Nanobody variants against a helical face of flagellin

An aspartate stands at the rim of a greasy patch on our target, a flagellin from Sphingomonadales. Beside its negative charge lie alanine, valine, leucine, methionine and isoleucine side chains, carried on helices, with more acidic residues beyond them.

Here is the target: MEFGGLSGMAMMHRTAPAEAYRSVEFDARIDGADRRELVSICFEQLVGALGTAIHADAIRDPALRSSSLSRAVSSILALEMGLIGDDPVVTAMRDLYARARSAILDSAARFEAEKLARIRADFQEIGAAMRAG

And here is our starting nanobody: QLQLVESGGGLVQAGGSMRLSCAASGFDSVFLWGWHRQAPGKQRELVAKILASLPDEDDSVKGRFTISRDNTKNTVYLQMNSLKVEDTAVYYCAATTHVGGQSYQYWGQGTQVTVSS

A model of the two together, with the target as the first chain:
Amino acid sequence: MEFGGLSGMAMMHRTAPAEAYRSVEFDARIDGADRRELVSICFEQLVGALGTAIHADAIRDPALRSSSLSRAVSSILALEMGLIGDDPVVTAMRDLYARARSAILDSAARFEAEKLARIRADFQEIGAAMRAG
Amino acid sequence: QLQLVESGGGLVQAGGSMRLSCAASGFDSVFLWGWHRQAPGKQRELVAKILASLPDEDDSVKGRFTISRDNTKNTVYLQMNSLKVEDTAVYYCAATTHVGGQSYQYWGQGTQVTVSS
Repeated sequence: MEFGGLSGMAMMHRTAPAEAYRSVEFDARIDGADRRELVSICFEQLVGALGTAIHADAIRDPALRSSSLSRAVSSILALEMGLIGDDPVVTAMRDLYARARSAILDSAARFEAEKLARIRADFQEIGAAMRAG
Repeated sequence: QLQLVESGGGLVQAGGSMRLSCAASGFDSVFLWGWHRQAPGKQRELVAKILASLPDEDDSVKGRFTISRDNTKNTVYLQMNSLKVEDTAVYYCAATTHVGGQSYQYWGQGTQVTVSS
């Protein structure tokens, strides 16, 4: 199991949560509680990246906006790849992730702050539900 | 006790409109809402679902039916327009409160919608 970016060096390695999530799925020995925590961390990374992108747009910082959108794309792709199955919850989550990915990619061409803020709020709501359950 | 209660069903003429409501009581939160229907002799089928602020209506009703929710009332709605005789069914509200890829749904007792020609 590879958590290199999440250990005591987490402040220095920006891509670790997404890679750790994929590594956890590869290692069948990780129990469901660890997987839920890693998914929750990826949600937090996505929410943070979207927040930074919205802020960067408001202060007219296109470099920060672009890098933040790239981090958001990386997070959402990792979440999509981690979905398994066809039950109603998984199907709803897959649809949500796909819509988020499309909106993030569209914002790279024409930034839509309100749309991204709504997506961010949805992921905050779902993340809170995961912590409660 | 967790409870879902549908309302708003009844008899309506083809081409008409109807709005169904489903109120949840005893739930701290609802993660995924769904409207399903079951016509006589057929299996129950999904009509529309909403996750957080993301609605999704089945292709068979897209453009005619709209799902929405009101979190302040813990309530979900189904607005049905341009109703057809084939929409006649018992409509069920369903709720999911768990996350993590497993489906766990609660169901109401259903409300009859009858569309006459």

Residues are numbered sequentially along each chain, without an antibody numbering scheme. That aspartate is the target's Asp95, and it faces the binder's Lys49 and Asp56, while the binder's Leu51 rests on the patch. Nothing here is measured: the structures are computed, and each outcome comes from comparing modelled interfaces. Every design adds one mutation to the running best, which at first is the starting nanobody.

1. We begin with Leu32Trp in CDR1, which is predicted to impair binding. The leucine rests against the target's Val89 and Ala92, whereas the tryptophan variant cannot be placed reliably. The indole may be too bulky for that spot, though we have no trustworthy contacts to check this against.

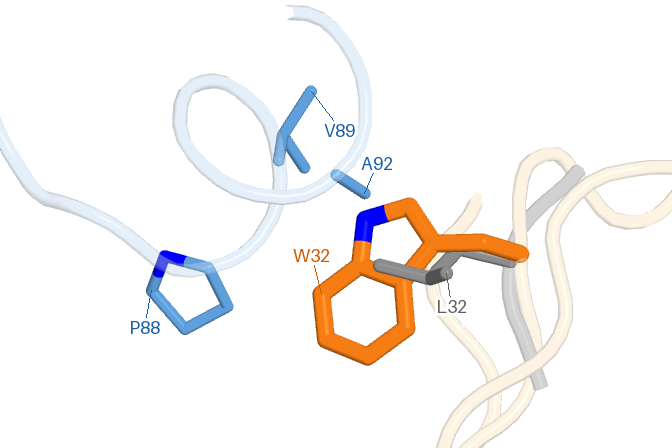
Leu32Trp, laid onto the earlier pose, with the old side chain gray, the new one orange, and target Pro88, Val89 and Ala92 blue. Here and below, any dashes link polar atoms that lie close in one sampled model; a bond that most other predictions lack is treated as absent in the text.

2. With Leu54Phe in CDR2, the modelled interaction gets weaker. Leucine touches the target's Leu96, and the ring reaches Asp95 and Arg99 as well. That wider contact does not explain the loss, and we stay with the starting nanobody.

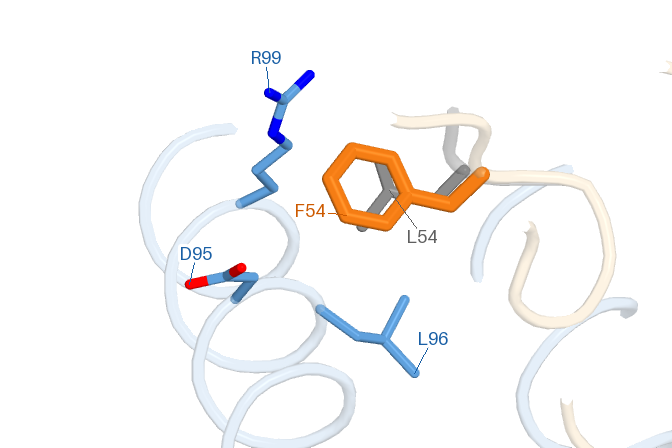
Leu54Phe beside the target's Asp95, Leu96 and Arg99.

3. Ser103Phe in CDR3 is predicted to improve binding, and becomes the running best. Serine sat against the target's Pro88; phenylalanine lies on Val89, plausibly burying more nonpolar surface. The binder also moves: its Leu46 meets Pro88, its Val99 leaves the target's Met130, and its Lys49 trades the salt bridge with Asp95 for a hydrogen bond to the target's Thr91.

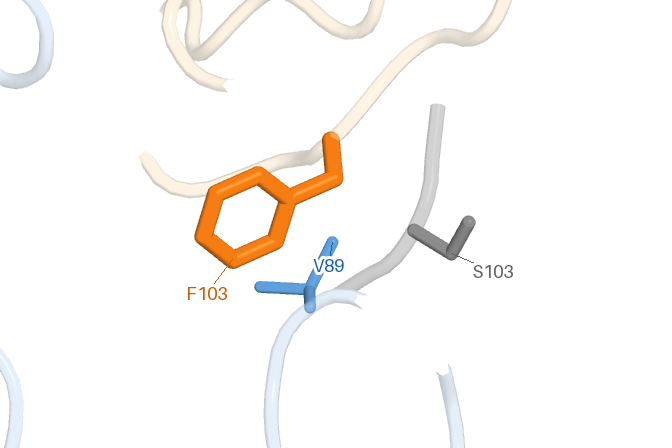
Ser103Phe with the target's Val89.

4. On this new background we take Leu54Phe again, and predicted binding is reduced. The side chain keeps the target's Leu96 but exchanges Asp95 for Arg99. As the pose changes, the binder's Leu32 and Leu46 come off the target's Pro88 and the hydrogen bond to Thr91 goes, which may outweigh anything the ring adds.

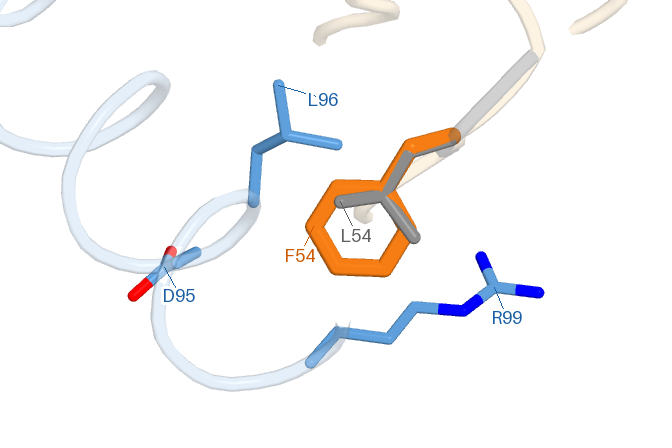
Leu54Phe shown with target residues Asp95, Leu96 and Arg99.

5. Next is Gly101Ala in CDR3, and the modelled interaction gets much weaker. Glycine only grazes the target's Arg36, and alanine only grazes Val89. Glycine allows backbone shapes that alanine resists, so the methyl group may distort the loop. Consistent with a wider disturbance, the binder moves and its Phe31 loses the target's Val89 and Met130, though it gains Ala129.

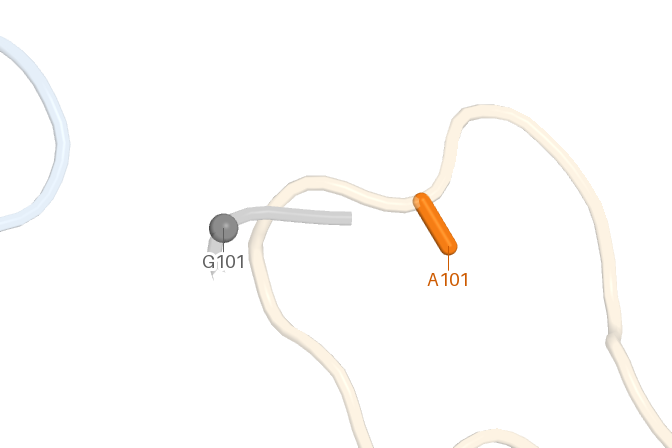
Gly101Ala, with no target residue near enough to draw.

6. Ser29Asp in CDR1 is predicted to impair binding severely. Serine brushes the target's Ala129 and Ala132, and aspartate presses against both in an altered pose. The likely trouble is that a carboxylate gives up water to sit against methyl groups that cannot satisfy its charge.

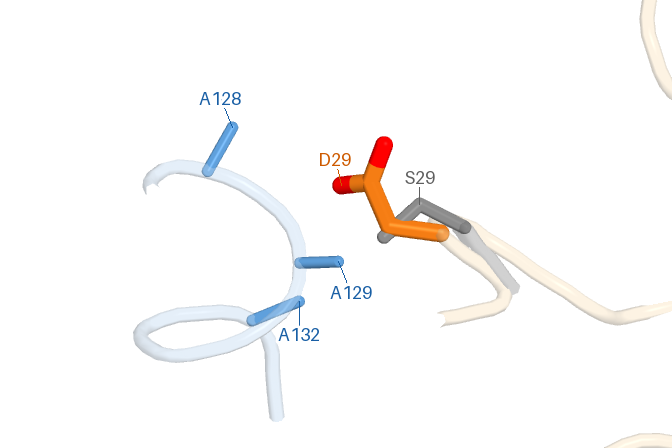
Ser29Asp near the target's Ala128, Ala129 and Ala132.

7. After Ala52Trp in CDR2, predicted binding is greatly reduced. Alanine tucks against the target's Asp122 and Ile126, and with tryptophan no dependable arrangement of the complex emerges. We can infer that a space suited to a methyl group has little room for an indole.

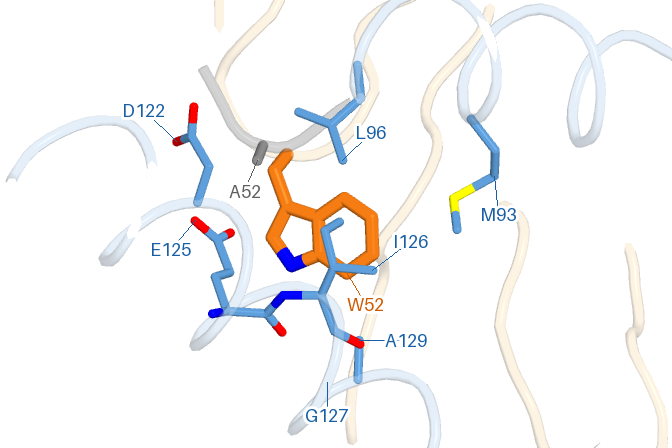
Ala52Trp, laid onto the earlier pose, among target residues including Met93, Leu96, Asp122 and Ile126.

8. Asp28Gly in CDR1 leaves predicted binding essentially unchanged. Aspartate scarcely reaches the target's Ala132, and glycine has no consistent partner, so there was probably little to lose. The pose adjusts and the binder's Asn71 gains a hydrogen bond to the target's Glu125, but the mutation is not carried forward.

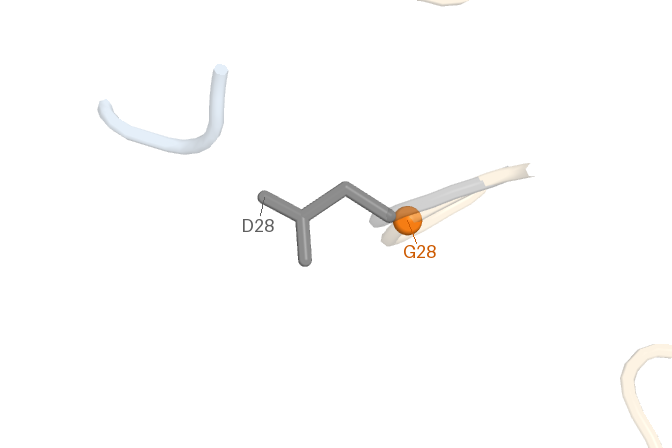
Asp28Gly, with no target residue within drawing range.

9. With Asp56Val in CDR2, the modelled interaction gets stronger. The binder's aspartate sat close to the target's Asp95, negative beside negative; valine is neutral and hardly touches it. Relief of repulsion is the likely benefit. In the new pose, the binder's Lys49 regains its salt bridge to Asp95 and its Leu32 meets the target's Ala92. The running best now carries Ser103Phe and Asp56Val.

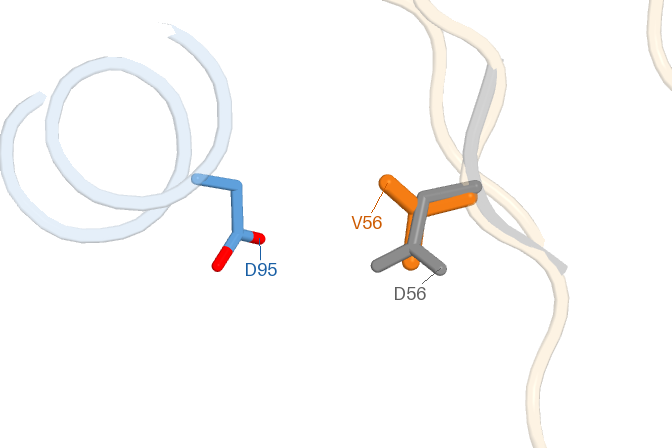
Asp56Val and the target's Asp95.

10. His98Gln in CDR3 is predicted to impair binding. Histidine hydrogen-bonds to the backbone of the target's Ala129 and lies against Met130 and Gly133. Glutamine only skims these residues. Although it too can form hydrogen bonds, its flexible chain seems a poor substitute for the flat ring.

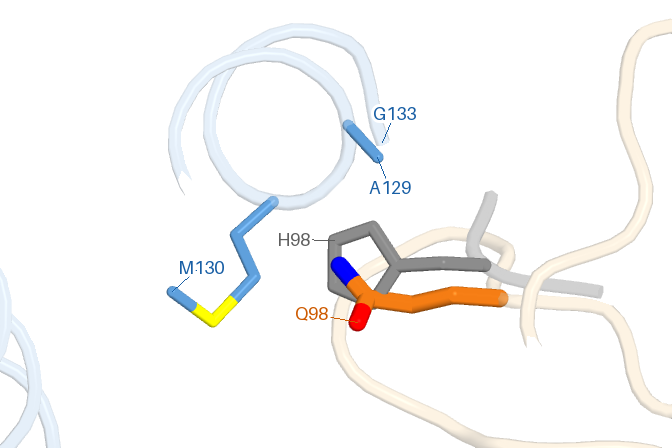
His98Gln beside target Ala129, Met130 and Gly133.

11. Now Lys49Gln, in CDR2: predicted binding is sharply reduced. Lysine forms the salt bridge with the target's Asp95, while neutral glutamine makes only glancing contact with Pro88 and Ala92. Losing the charge pair is the probable cause, though the binder also moves and its Gly100 loses a backbone hydrogen bond to the target's Gly133.

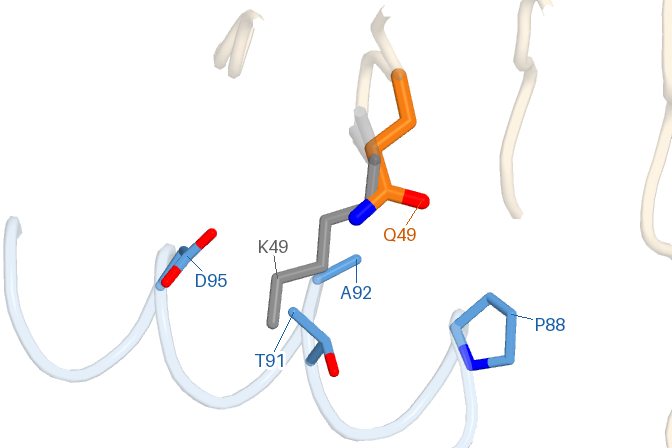
Lys49Gln with the target's Pro88, Thr91, Ala92 and Asp95.

12. At the same position, Lys49Tyr makes the modelled interaction weaker. The salt bridge gives way to a hydrogen bond with the target's Asp95 and contact with Ala92, and the binder's Leu32 lifts off Val89 and Ala92. Keeping a polar link to Asp95 may be why tyrosine costs less than glutamine. Lysine stays.

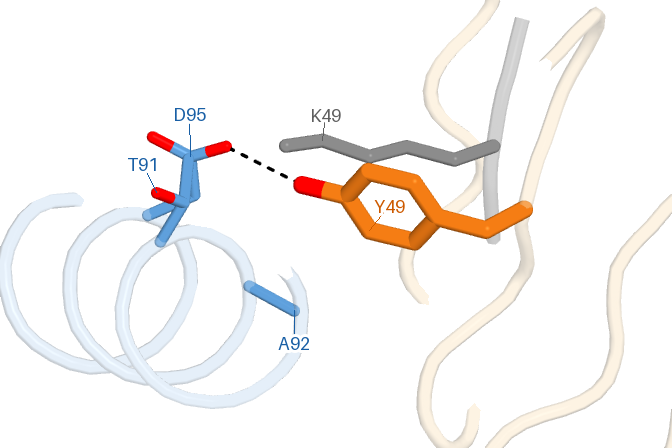
Lys49Tyr with the target's Thr91, Ala92 and Asp95.

13. Tyr106Lys in CDR3 is predicted to impair binding heavily. Tyrosine has no persistent target contact in the running best, and the lysine variant has no reliable pose, so contacts cannot tell us why. Perhaps the ring supports the shape of the loop.

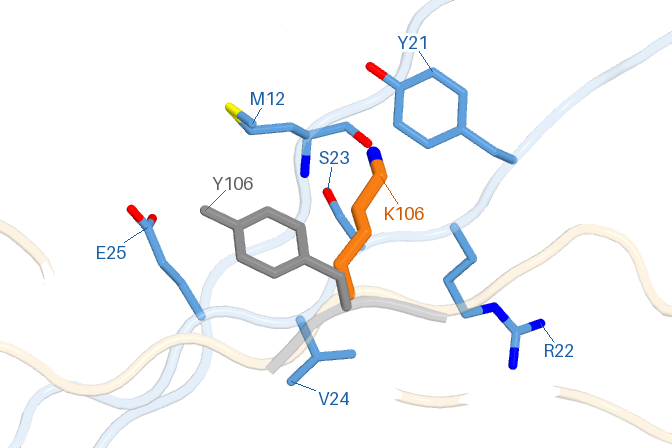
Tyr106Lys, laid onto the earlier pose, near target Met12 and Tyr21 through Glu25.

14. We return to Leu54Phe, and predicted binding is improved, so it joins the running best. Both side chains touch the target's Asp95, Leu96 and Arg99, but the pose changes and the binder's Lys49 gains contact with the target's Ala92. The only sequence difference from design 4 is Asp56Val. With that nearby charge gone, CDR2 may sit where the larger ring fits well, which would also account for the losses in both backgrounds that retained Asp56.

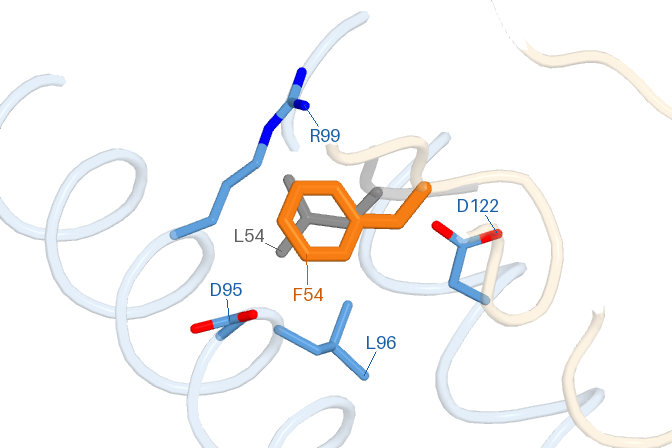
Leu54Phe among the target's Asp95, Leu96, Arg99 and Asp122.

15. With His98Thr, the modelled interaction gets weaker. Histidine's hydrogen bond to the target's Ala129 and its fit against Met130 and Gly133 dwindle to faint contact with Ala129 and Gly133. The binder's Phe31 also loses the target's Ile126 and Met130. Like glutamine, threonine apparently cannot fill the ring's place.

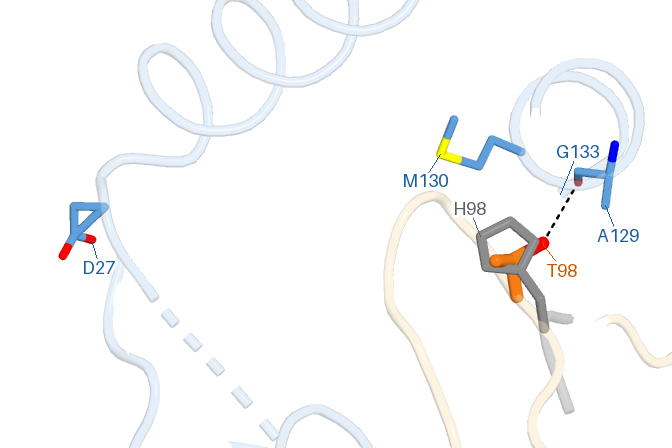
His98Thr near target Asp27, Ala129, Met130 and Gly133.

16. Tyr104Phe in CDR3 makes no appreciable difference to predicted binding. Tyrosine lightly touches the target's Arg22 and Ser23, while phenylalanine settles on Ala20. Meanwhile the binder's His98 loses its hydrogen bond to the target's Ala129, so gain and loss may cancel. We keep tyrosine.

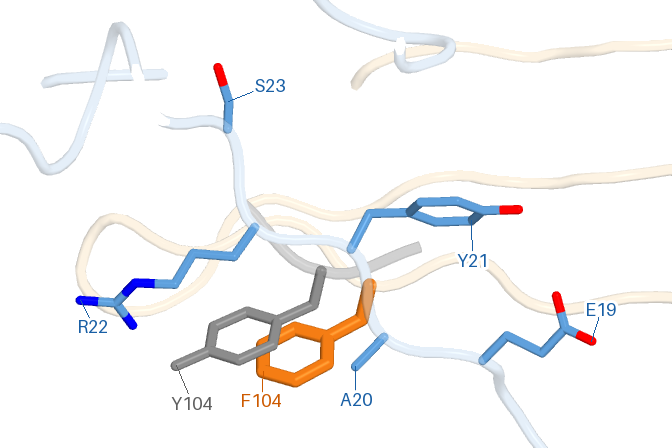
Tyr104Phe alongside the target's Glu19 through Ser23.

17. Ser53Arg in CDR2 leaves the modelled interaction far weaker. Serine hydrogen-bonds to the target's Asp122 through both backbone and side chain. Arginine instead makes a salt bridge with the target's Glu125, and as the binder moves, its His98 loses the bond to Ala129. A charge pair on a long, flexible arm seems not to repay the loss of serine's close fit.

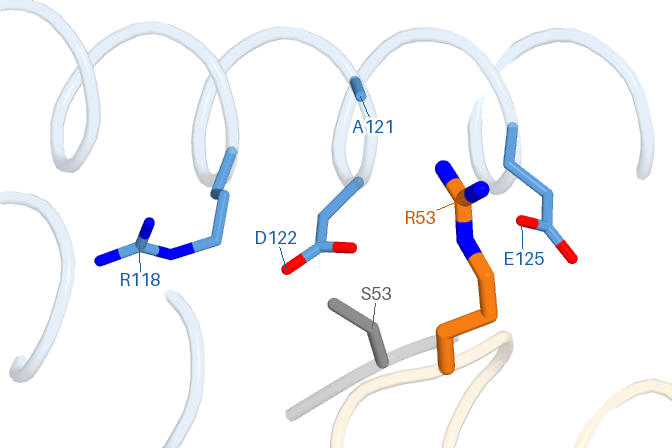
Ser53Arg with target Arg118, Ala121, Asp122 and Glu125.

18. With Phe103Leu, predicted binding is greatly reduced. Phenylalanine spans the target's Phe26 and Val89, whereas leucine, in a changed pose, just brushes Glu19 and Val89. Taken with serine's earlier showing, this suggests that the position depends on the ring's reach and shape as well as its nonpolar character.

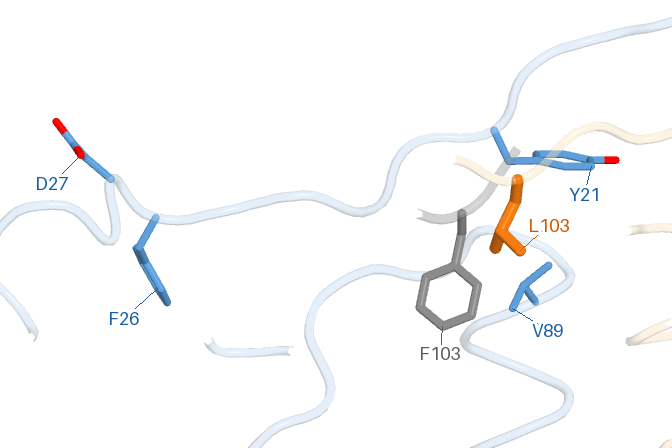
Phe103Leu among the target's Tyr21, Phe26, Asp27 and Val89.

The best overall is design 14, which combines Leu54Phe, Asp56Val and Ser103Phe. Its predicted binding is much stronger than that of the starting nanobody, and its interface is modelled with confidence.

Here is its sequence: QLQLVESGGGLVQAGGSMRLSCAASGFDSVFLWGWHRQAPGKQRELVAKILASFPVEDDSVKGRFTISRDNTKNTVYLQMNSLKVEDTAVYYCAATTHVGGQFYQYWGQGTQVTVSS

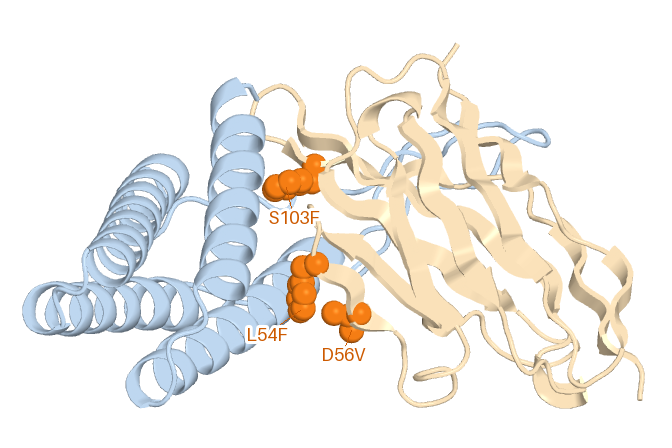
The whole final complex, with the target pale blue, the binder pale orange, and the side chains from Leu54Phe, Asp56Val and Ser103Phe as orange spheres.

So what does this target want from a binder? The predictions favor nonpolar cover for its helices. The binder's Phe31, Leu32, Leu51 and a small Ala52 spread across the target's Val89, Ala92, Met93, Leu96, Ile126 and Met130, although positions 31 and 51 are never varied here. An aromatic ring at binder position 103 links the target's Val89 to Phe26.

Around that core, they favor closely matched polar partners. Facing the target's Asp95, that means a positive lysine at 49 and a neutral residue at 56, with phenylalanine at 54 preferred only once valine occupies 56. The target's Asp122 is suited by a short hydrogen-bonding serine at 53, and the helix end around Ala129 by histidine at 98. The predictions also favor keeping the binder's Gly101 and Tyr106, the latter lying against the target's Ala20 and Tyr21 in the final model.

They disfavor tryptophan at binder positions 32 and 52, a negative charge at 29 or 56, a long arginine at 53, and giving up either the charge at 49 or the rings at 98 and 103.